# Side-chain replacements in a minibinder against an archaeal protein

The target was an archaeal dinitrogenase iron-molybdenum cofactor biosynthesis domain-containing protein: MRVKIAIPVKDNEGLESVISDVFSRAKYFFIGELEKERLVESSIIENEYTSLEYGAGPLVIKMLKDKGVKVVATREIGMGASSLLKSYGIKRIQASEGTTVKELIKLIQREL

The starting design was a 92-residue minibinder: MRELTEEERRILKRLMRRFLRRNPREFEEVRRNEGNERLLIRFARRMARFLRENGLDMREFFSDIEDEDDFLLIGFYYSMDIVFGDGFFFLQ

Predicted starting complex, target first:
């Protein structure tokens, strides 16, 4: 069974991309599919909601839900983001500043 | 989905503040029970009805969301983000 994950990232450097300090206004999202202990598919997409004056948060989470994302790794997030992720059944794993996608995938796999 | 104009945003803020002031216990219950989808949807449905009855039909903004529950949830959080600001509900 594949599990789709998302990680907000600062840059488009594949597995070497670094987690973004912000969630809903991150410049990019790493989207990956994990099967057992392997990353079987991945891409990095630009976040179309980065420059919105308002409403970025719920729109980003709706986008992730529609893509079938089941797990996100994030830095600090607000109460509303936490609540909406929970309502959509999306698990959140809190990550440290400076962590790479490669490191976060390992962390996510341990929590699955 | 279409963005709210500055005028529509101002109207939404005014209407939402009135709605929340009239429903303080229900709003606090929602805040205390994060992730309780049924509770949130019930409150969001009342909110959407109130806004529509006062001239602001949220379906005009979210016409591409077909699932009723998704519409209500997204409408709720979008409105809260406008009323309380991005930092209250979501980190930037």
């Amino acid at each position: 069974m594949r599990v789709k994950i998302a990680i907000p990232v600062k840059d488009n450097e594949g597995l070497e991309s670094v987690i973004s300090d912000v969630f809903s206004r991150a410049k990019y999202f790493f989207i990956g599919e994990l099967e057992k202990e392997r990353l079987v598919e991945s891409s990095i997409i630009e976040n179309e909601y980065t420059s919105l004056e308002y409403g970025a948060g719920p729109l980003v989470i709706k986008m992730l839900k529609d893509k079938g994302v089941k797990v996100v790794a994030t830095r600090e997030i607000g109460m509303g983001a936490s609540s909406l992720l929970k309502s959509y059944g999306i698990k959140r794993i809190q990550a440290s500043e400076g962590t790479t996608v490669k490191e976060l995938i390992k962390l996510i796999q341990r929590e699955l | 989905m279409r963005e709210l104009t500055e005028e529509e945003r101002r109207i939404l803020k005014r209407l939402m503040r009135r709605f929340l002031r009239r429903n303080p216990r229900e709003f606090e219950e929602v805040r205390r029970n994060e992730g309780n989808e049924r509770l949130l949807i019930r409150f969001a449905r009342r909110m959407a009805r109130f806004l529509r009855e006062n001239g602001l039909d949220m379906r005009e903004f979210f016409s591409d969301i077909e699932d009723e529950d998704d519409f209500l949830l997204i409408g709720f959080y979008y409105s809260m983000d406008i009323v309380f600001g991005d930092g209250f509900f979501f980190l930037q």

The site comprised the target's Glu53–Gly55 loop and helical stretches around its Pro58–Lys65 and Gly80–Tyr88. The binder's fourth helix lay against them, presenting Asp70, Ile74, Tyr77, Tyr78, Asp81 and Ile82, with loop residues adding further contacts.

All structures and binding effects described here were computed rather than measured. Each trial modified the best design so far, the incumbent, and was compared with it. Replacements always refer to the binder.

## 1. Phe90→Leu

In silico, Phe90→Leu left affinity essentially unaltered. Phenylalanine in this C-terminal loop only grazed target Ser24, Gly57 and Gly78, and leucine grazed Gly78 alone, so little contact seemed at stake. The starting design remained the incumbent.

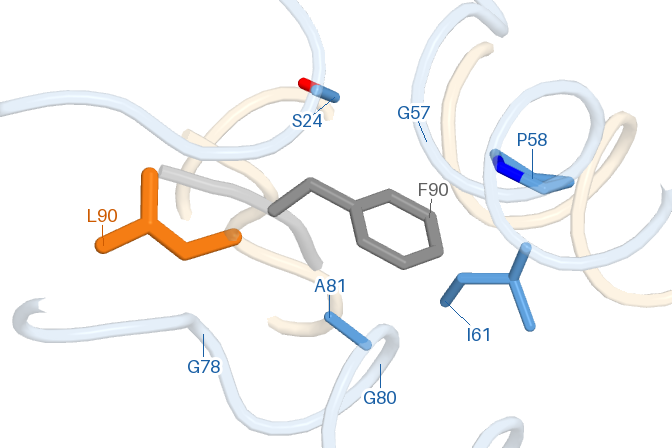
Phe90→Leu near target Ser24, Gly57 and Gly78, with the old side chain gray, the new one orange and target residues blue. Dashes in these pictures mark polar contacts in a single prediction; only those that persist from model to model count as bonds in the text.

## 2. Glu34→Val + Ile74→Trp

Variant Glu34→Val + Ile74→Trp gave a predicted loss in affinity and was discarded. Binder loop position 34 shifted from target Ser83 to Met79. Tryptophan kept isoleucine's contacts with target Pro58, Lys62 and Tyr88 and added Ile61 and Leu84. However, binder Asp70 lost its salt bridge to target Lys65, and binder Tyr77 left target Pro58. The bulky indole may have displaced its neighbours, although neither replacement was tested alone.

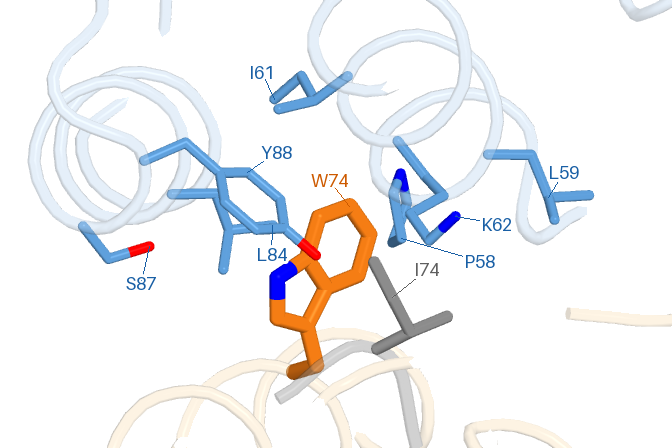
Ile74→Trp among target Pro58, Ile61, Lys62, Leu84 and Tyr88.

## 3. Leu73→Tyr + Asp81→Phe

Binding was modelled for Leu73→Tyr + Asp81→Phe, which hurt it severely. Leucine had only skimmed target Leu84, Ser87 and Tyr88, whereas aspartate had rested against target Gly55 and hydrogen-bonded to its backbone. A phenyl ring cannot supply that bond, but the variant could not be placed reliably, leaving the cause uncertain. The incumbent stood.

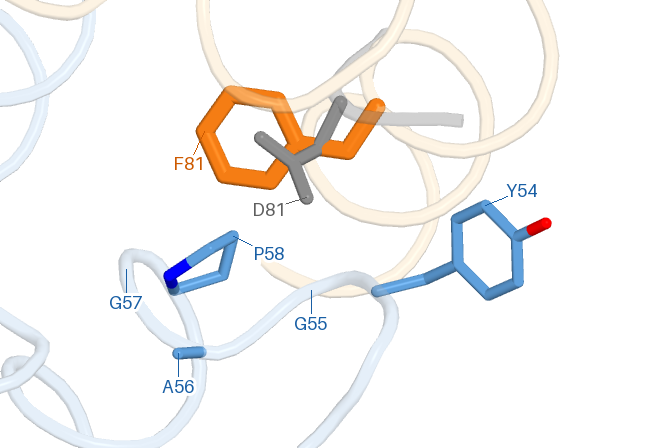
Asp81→Phe beside target Tyr54, Gly55 and Ala56.

## 4. Met16→Ala

The computed verdict on Met16→Ala was a probable gain in affinity. Neither side chain at this first-helix position touched the target consistently, so the contacts did not explain the result. Ala16 was carried forward.

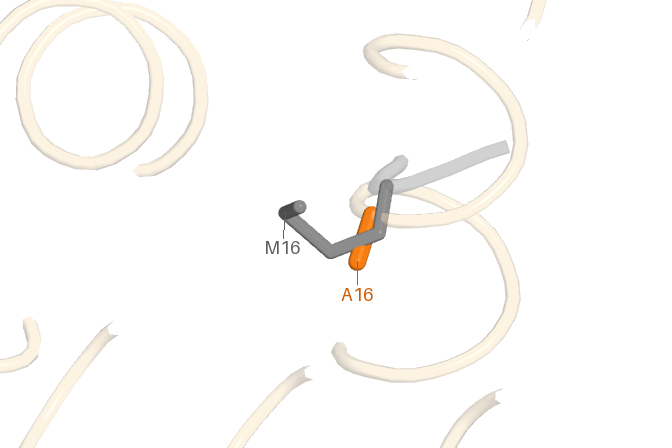
Met16→Ala, with no target residue close enough to be drawn.

## 5. Ile65→Gln + Asp81→Leu

The predicted affinity of Ile65→Gln + Asp81→Leu sank far below the incumbent's, and the pair was rejected. Binder Ile65 had leaned on target Lys62 from a loop; the variant yielded no dependable binding geometry. A second large loss on replacing binder Asp81 with a hydrophobic residue suggested that its bond to target Gly55 mattered, though another replacement accompanied it each time.

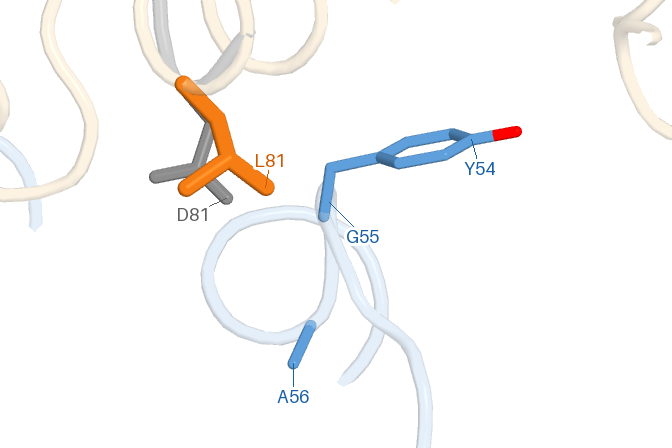
Asp81→Leu, with the variant laid onto the earlier design's pose, near target Tyr54, Gly55 and Ala56.

## 6. Tyr77→His

The Tyr77→His variant showed roughly unchanged binding in the model and was not adopted. Histidine preserved the ring contacts with target Pro58, Gly80 and Leu84, and exchanged a hydrogen bond to target Ser83 for one to the Gly80 backbone. The exchange may have been about even in this design.

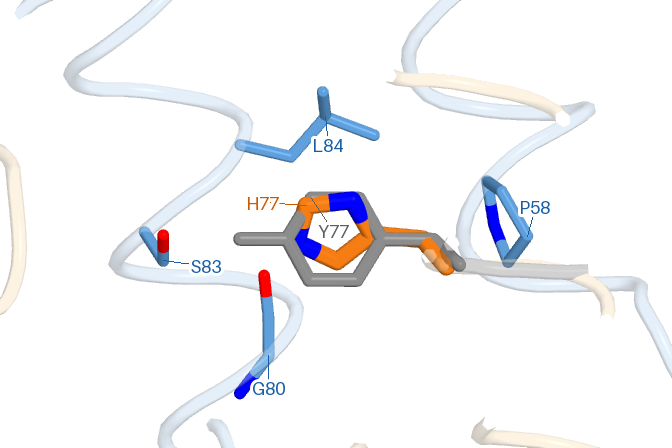
Tyr77→His among target Pro58, Gly80, Ser83 and Leu84.

## 7. Arg31→Trp

In silico, Arg31→Trp made no appreciable difference to affinity. Tryptophan in the binder's second helix settled against target Met79, which arginine had only brushed, but the added hydrophobic contact brought no evident benefit. Arg31 was retained.

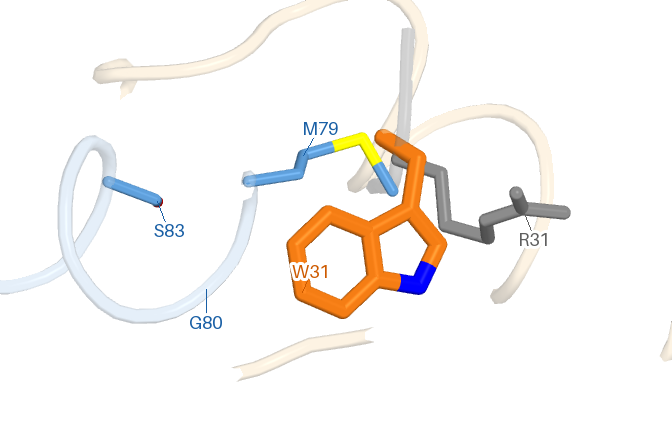
Arg31→Trp near target Met79, Gly80 and Ser83.

## 8. Glu34→Leu + Tyr78→Phe

Variant Glu34→Leu + Tyr78→Phe gave a computed gain in affinity and became the incumbent. Leucine lay against target Met79, where glutamate had made only glancing contact. Phenylalanine kept tyrosine's contacts with target Tyr54 and Gly55 and added Leu59.

Both replacements removed polar groups near hydrophobic target side chains, a plausible advantage that could not be assigned to either alone. Elsewhere, binder Asp70 traded its salt bridge with target Lys65 for a hydrogen bond to target Tyr88, and binder Tyr77 lost its bond to target Ser83.

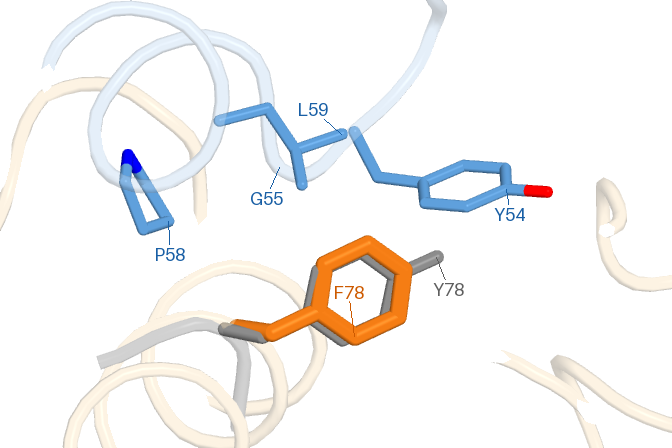
Tyr78→Phe beside target Tyr54, Gly55, Pro58 and Leu59.

## 9. Tyr77→His

Tyr77→His was evaluated on the new incumbent, where it hurt predicted binding. Histidine again met target Pro58, Gly80 and Leu84 and bonded to the Gly80 backbone. This time, however, binder Asp70 lost its packing against target Lys62, as did binder Phe89 against target Gly80. Tolerance of the smaller ring apparently depended on the surrounding interface. Tyr77 stayed.

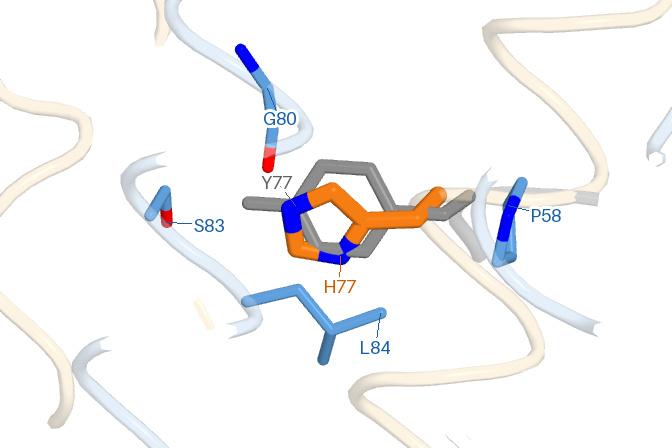
Tyr77→His with target Pro58, Gly80, Ser83 and Leu84.

## 10. Met1→Gly + Tyr77→Glu

The prediction for Met1→Gly + Tyr77→Glu was a large loss in affinity, and the pair was dropped. No reliable complex emerged. Glycine removed the side chain that had covered target Leu59, while glutamate put a charge where a ring had met target Pro58, Gly80 and Leu84. Either could have undermined hydrophobic packing.

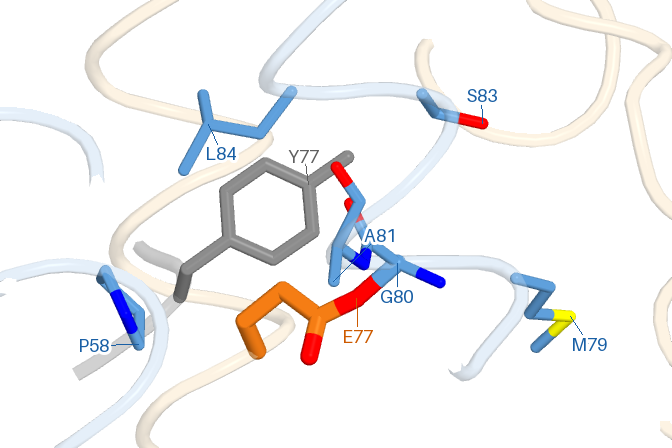
Tyr77→Glu near target Pro58, Gly80, Ser83 and Leu84.

## 11. Met1→Phe + Glu37→Asp

The modelled affinity of Met1→Phe + Glu37→Asp rose above the incumbent's, and both replacements were kept. Phenylalanine maintained contact with target Leu59, while binder Glu3 and Leu4 gained packing against target Leu52 and Tyr54, respectively. In the third helix, the shorter aspartate contacted and hydrogen-bonded to target Ser87, which glutamate had scarcely touched. A better-seated N-terminus, the new bond, or both may have contributed.

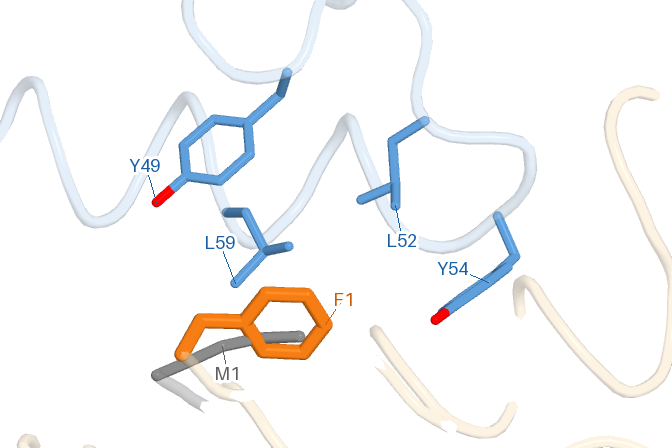
Met1→Phe among target Tyr49, Leu52, Tyr54 and Leu59.

## 12. Asp70→Glu

The Asp70→Glu variant showed much the same predicted binding, so Asp70 remained. Glutamate preserved the salt bridge to target Lys62 and the hydrogen bond to target Tyr88, although it approached the like charge of target Asp66. Either acid seemed able to serve here.

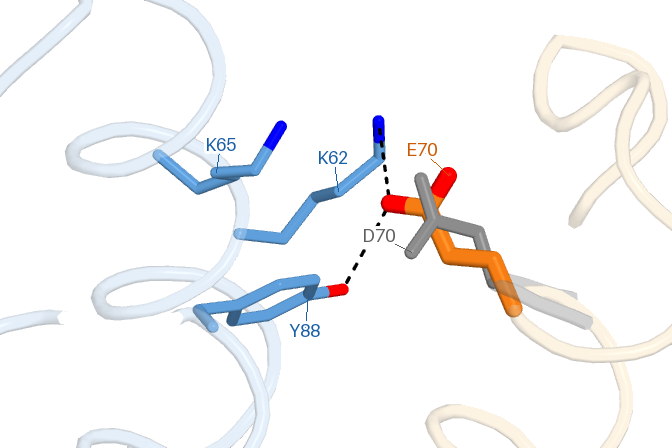
Asp70→Glu beside target Lys62, Lys65 and Tyr88.

## 13. Tyr77→His + Ile82→Thr

In silico, Tyr77→His + Ile82→Thr lowered affinity and was set aside. Histidine kept tyrosine's packing partners, but the smaller, more polar threonine largely gave up isoleucine's contact with target Tyr54. Because histidine alone had been unfavourable in trial 9, threonine's share was unclear.

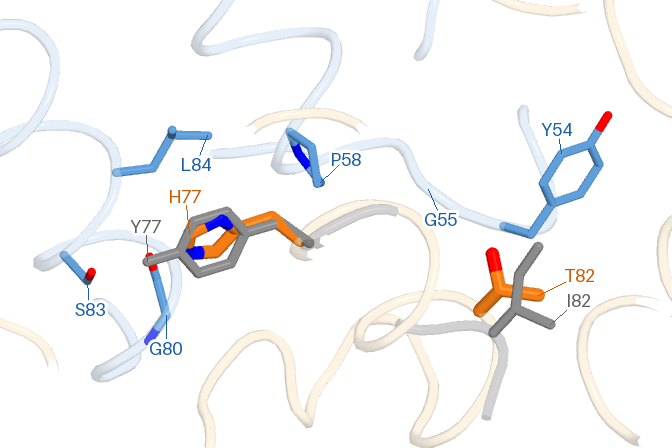
Tyr77→His + Ile82→Thr with target Tyr54, Pro58, Gly80 and Leu84.

## 14. Asp70→Trp

Variant Asp70→Trp gave a predicted loss in affinity and was rejected. Tryptophan lay against target Lys65 and Tyr88 but forfeited the salt bridge to Lys62 and the hydrogen bond to Tyr88. Binder Phe62 and Asp64 picked up contacts with target Lys62, apparently without making up the difference. Together with trial 12, this suggested that a carboxylate suited the lysine-bearing patch.

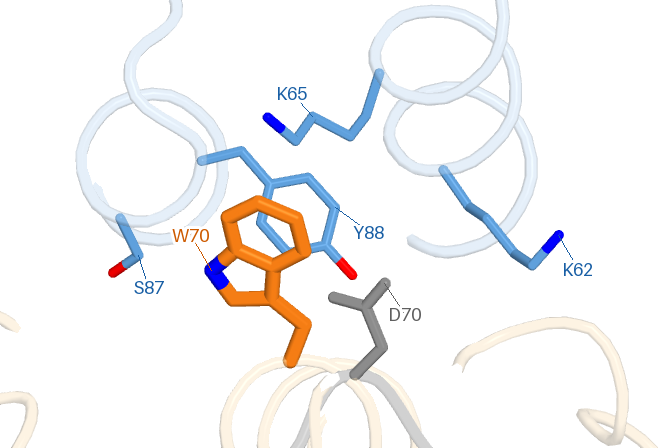
Asp70→Trp near target Lys62, Lys65, Ser87 and Tyr88.

## 15. Gln92→Asn

Binding was computed for Gln92→Asn, which neither helped nor hurt appreciably. The terminal glutamine had no persistent contact, whereas asparagine touched target Val22 and formed backbone hydrogen bonds with target Ser24 and Arg25. Such bonds at a chain end may barely repay the cost of ordering it. The incumbent was unchanged.

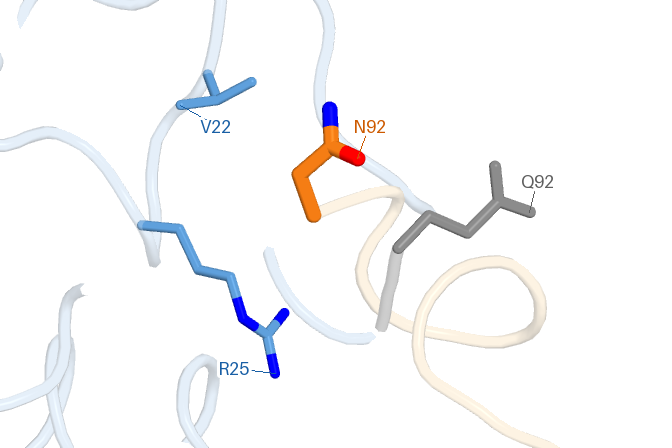
Gln92→Asn, with the old binder laid onto the new pose, near target Val22 and Arg25.

## 16. Phe1→Leu

The computed verdict on Phe1→Leu was a probable loss in affinity. Leucine still reached target Leu59, but binder Glu3 lost contact with target Leu52. The broader aromatic ring may have positioned the N-terminal loop better, and Phe1 was retained.

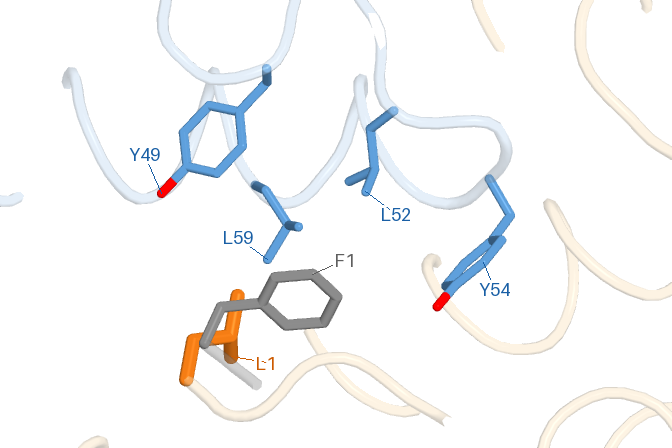
Phe1→Leu among target Tyr49, Leu52, Tyr54 and Leu59.

## 17. Glu3→Pro + Tyr77→His

The expected affinity of Glu3→Pro + Tyr77→His fell below the incumbent's, and neither replacement was kept. Proline lost glutamate's contact with target Leu52 and only grazed target Tyr54, while histidine again bonded to the target's Gly80 backbone. Histidine could have accounted for the decline, so proline's effect remained unresolved.

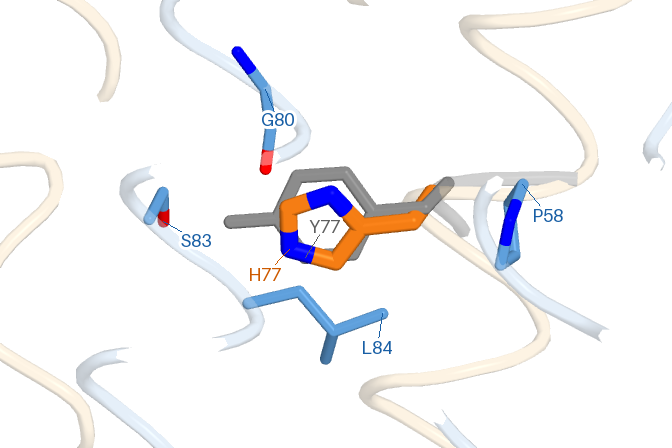
Tyr77→His beside target Pro58, Gly80, Ser83 and Leu84.

## The final design and the target's preferences

The best design arose in trial 11 and carried Met1→Phe + Met16→Ala + Glu34→Leu + Glu37→Asp + Tyr78→Phe. It was predicted to bind far better than the start, with a confidently modelled interface.

Its sequence was: FRELTEEERRILKRLARRFLRRNPREFEEVRRNLGNDRLLIRFARRMARFLRENGLDMREFFSDIEDEDDFLLIGFYFSMDIVFGDGFFFLQ

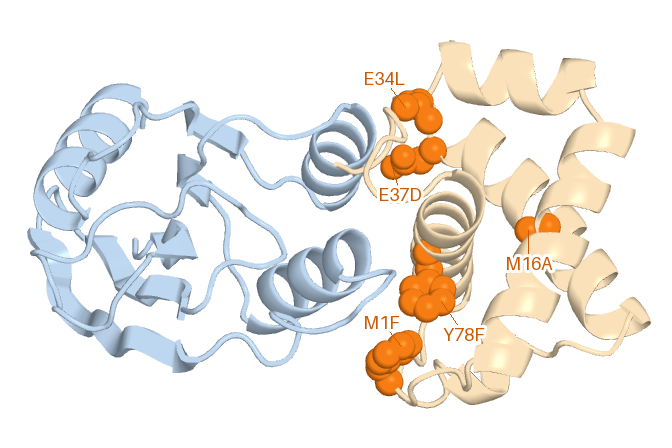
The final complex, with the target pale blue, the binder pale orange and side chains differing from the start as orange spheres.

The predictions favoured a binder whose fourth helix laid Ile74, Tyr77, Phe78 and Ile82 across the largely hydrophobic surface formed by target Tyr54, Pro58, Leu59, Leu84 and Tyr88. Acids flanked this core: aspartate or glutamate at binder position 70 engaged target Lys62 and Tyr88, and binder Asp81 bonded to the backbone of target Gly55.

At the edges, the favoured design offered an aromatic ring at position 1 for target Leu59, leucine at 34 for target Met79 and a short hydrogen-bonding side chain at 37 for target Ser87. These, like Phe78, arrived in paired replacements. Binder Ala16 helped on its own, without steady target contact.

The predictions argued against tryptophan at binder position 70, leucine at 1 and histidine at 77, which was neutral at best. Paired trials also cautioned, less conclusively, against hydrophobic residues at 81, glutamate at 77 and tryptophan at 74. Extra peripheral contacts at positions 31 and 92 did not by themselves improve predicted affinity.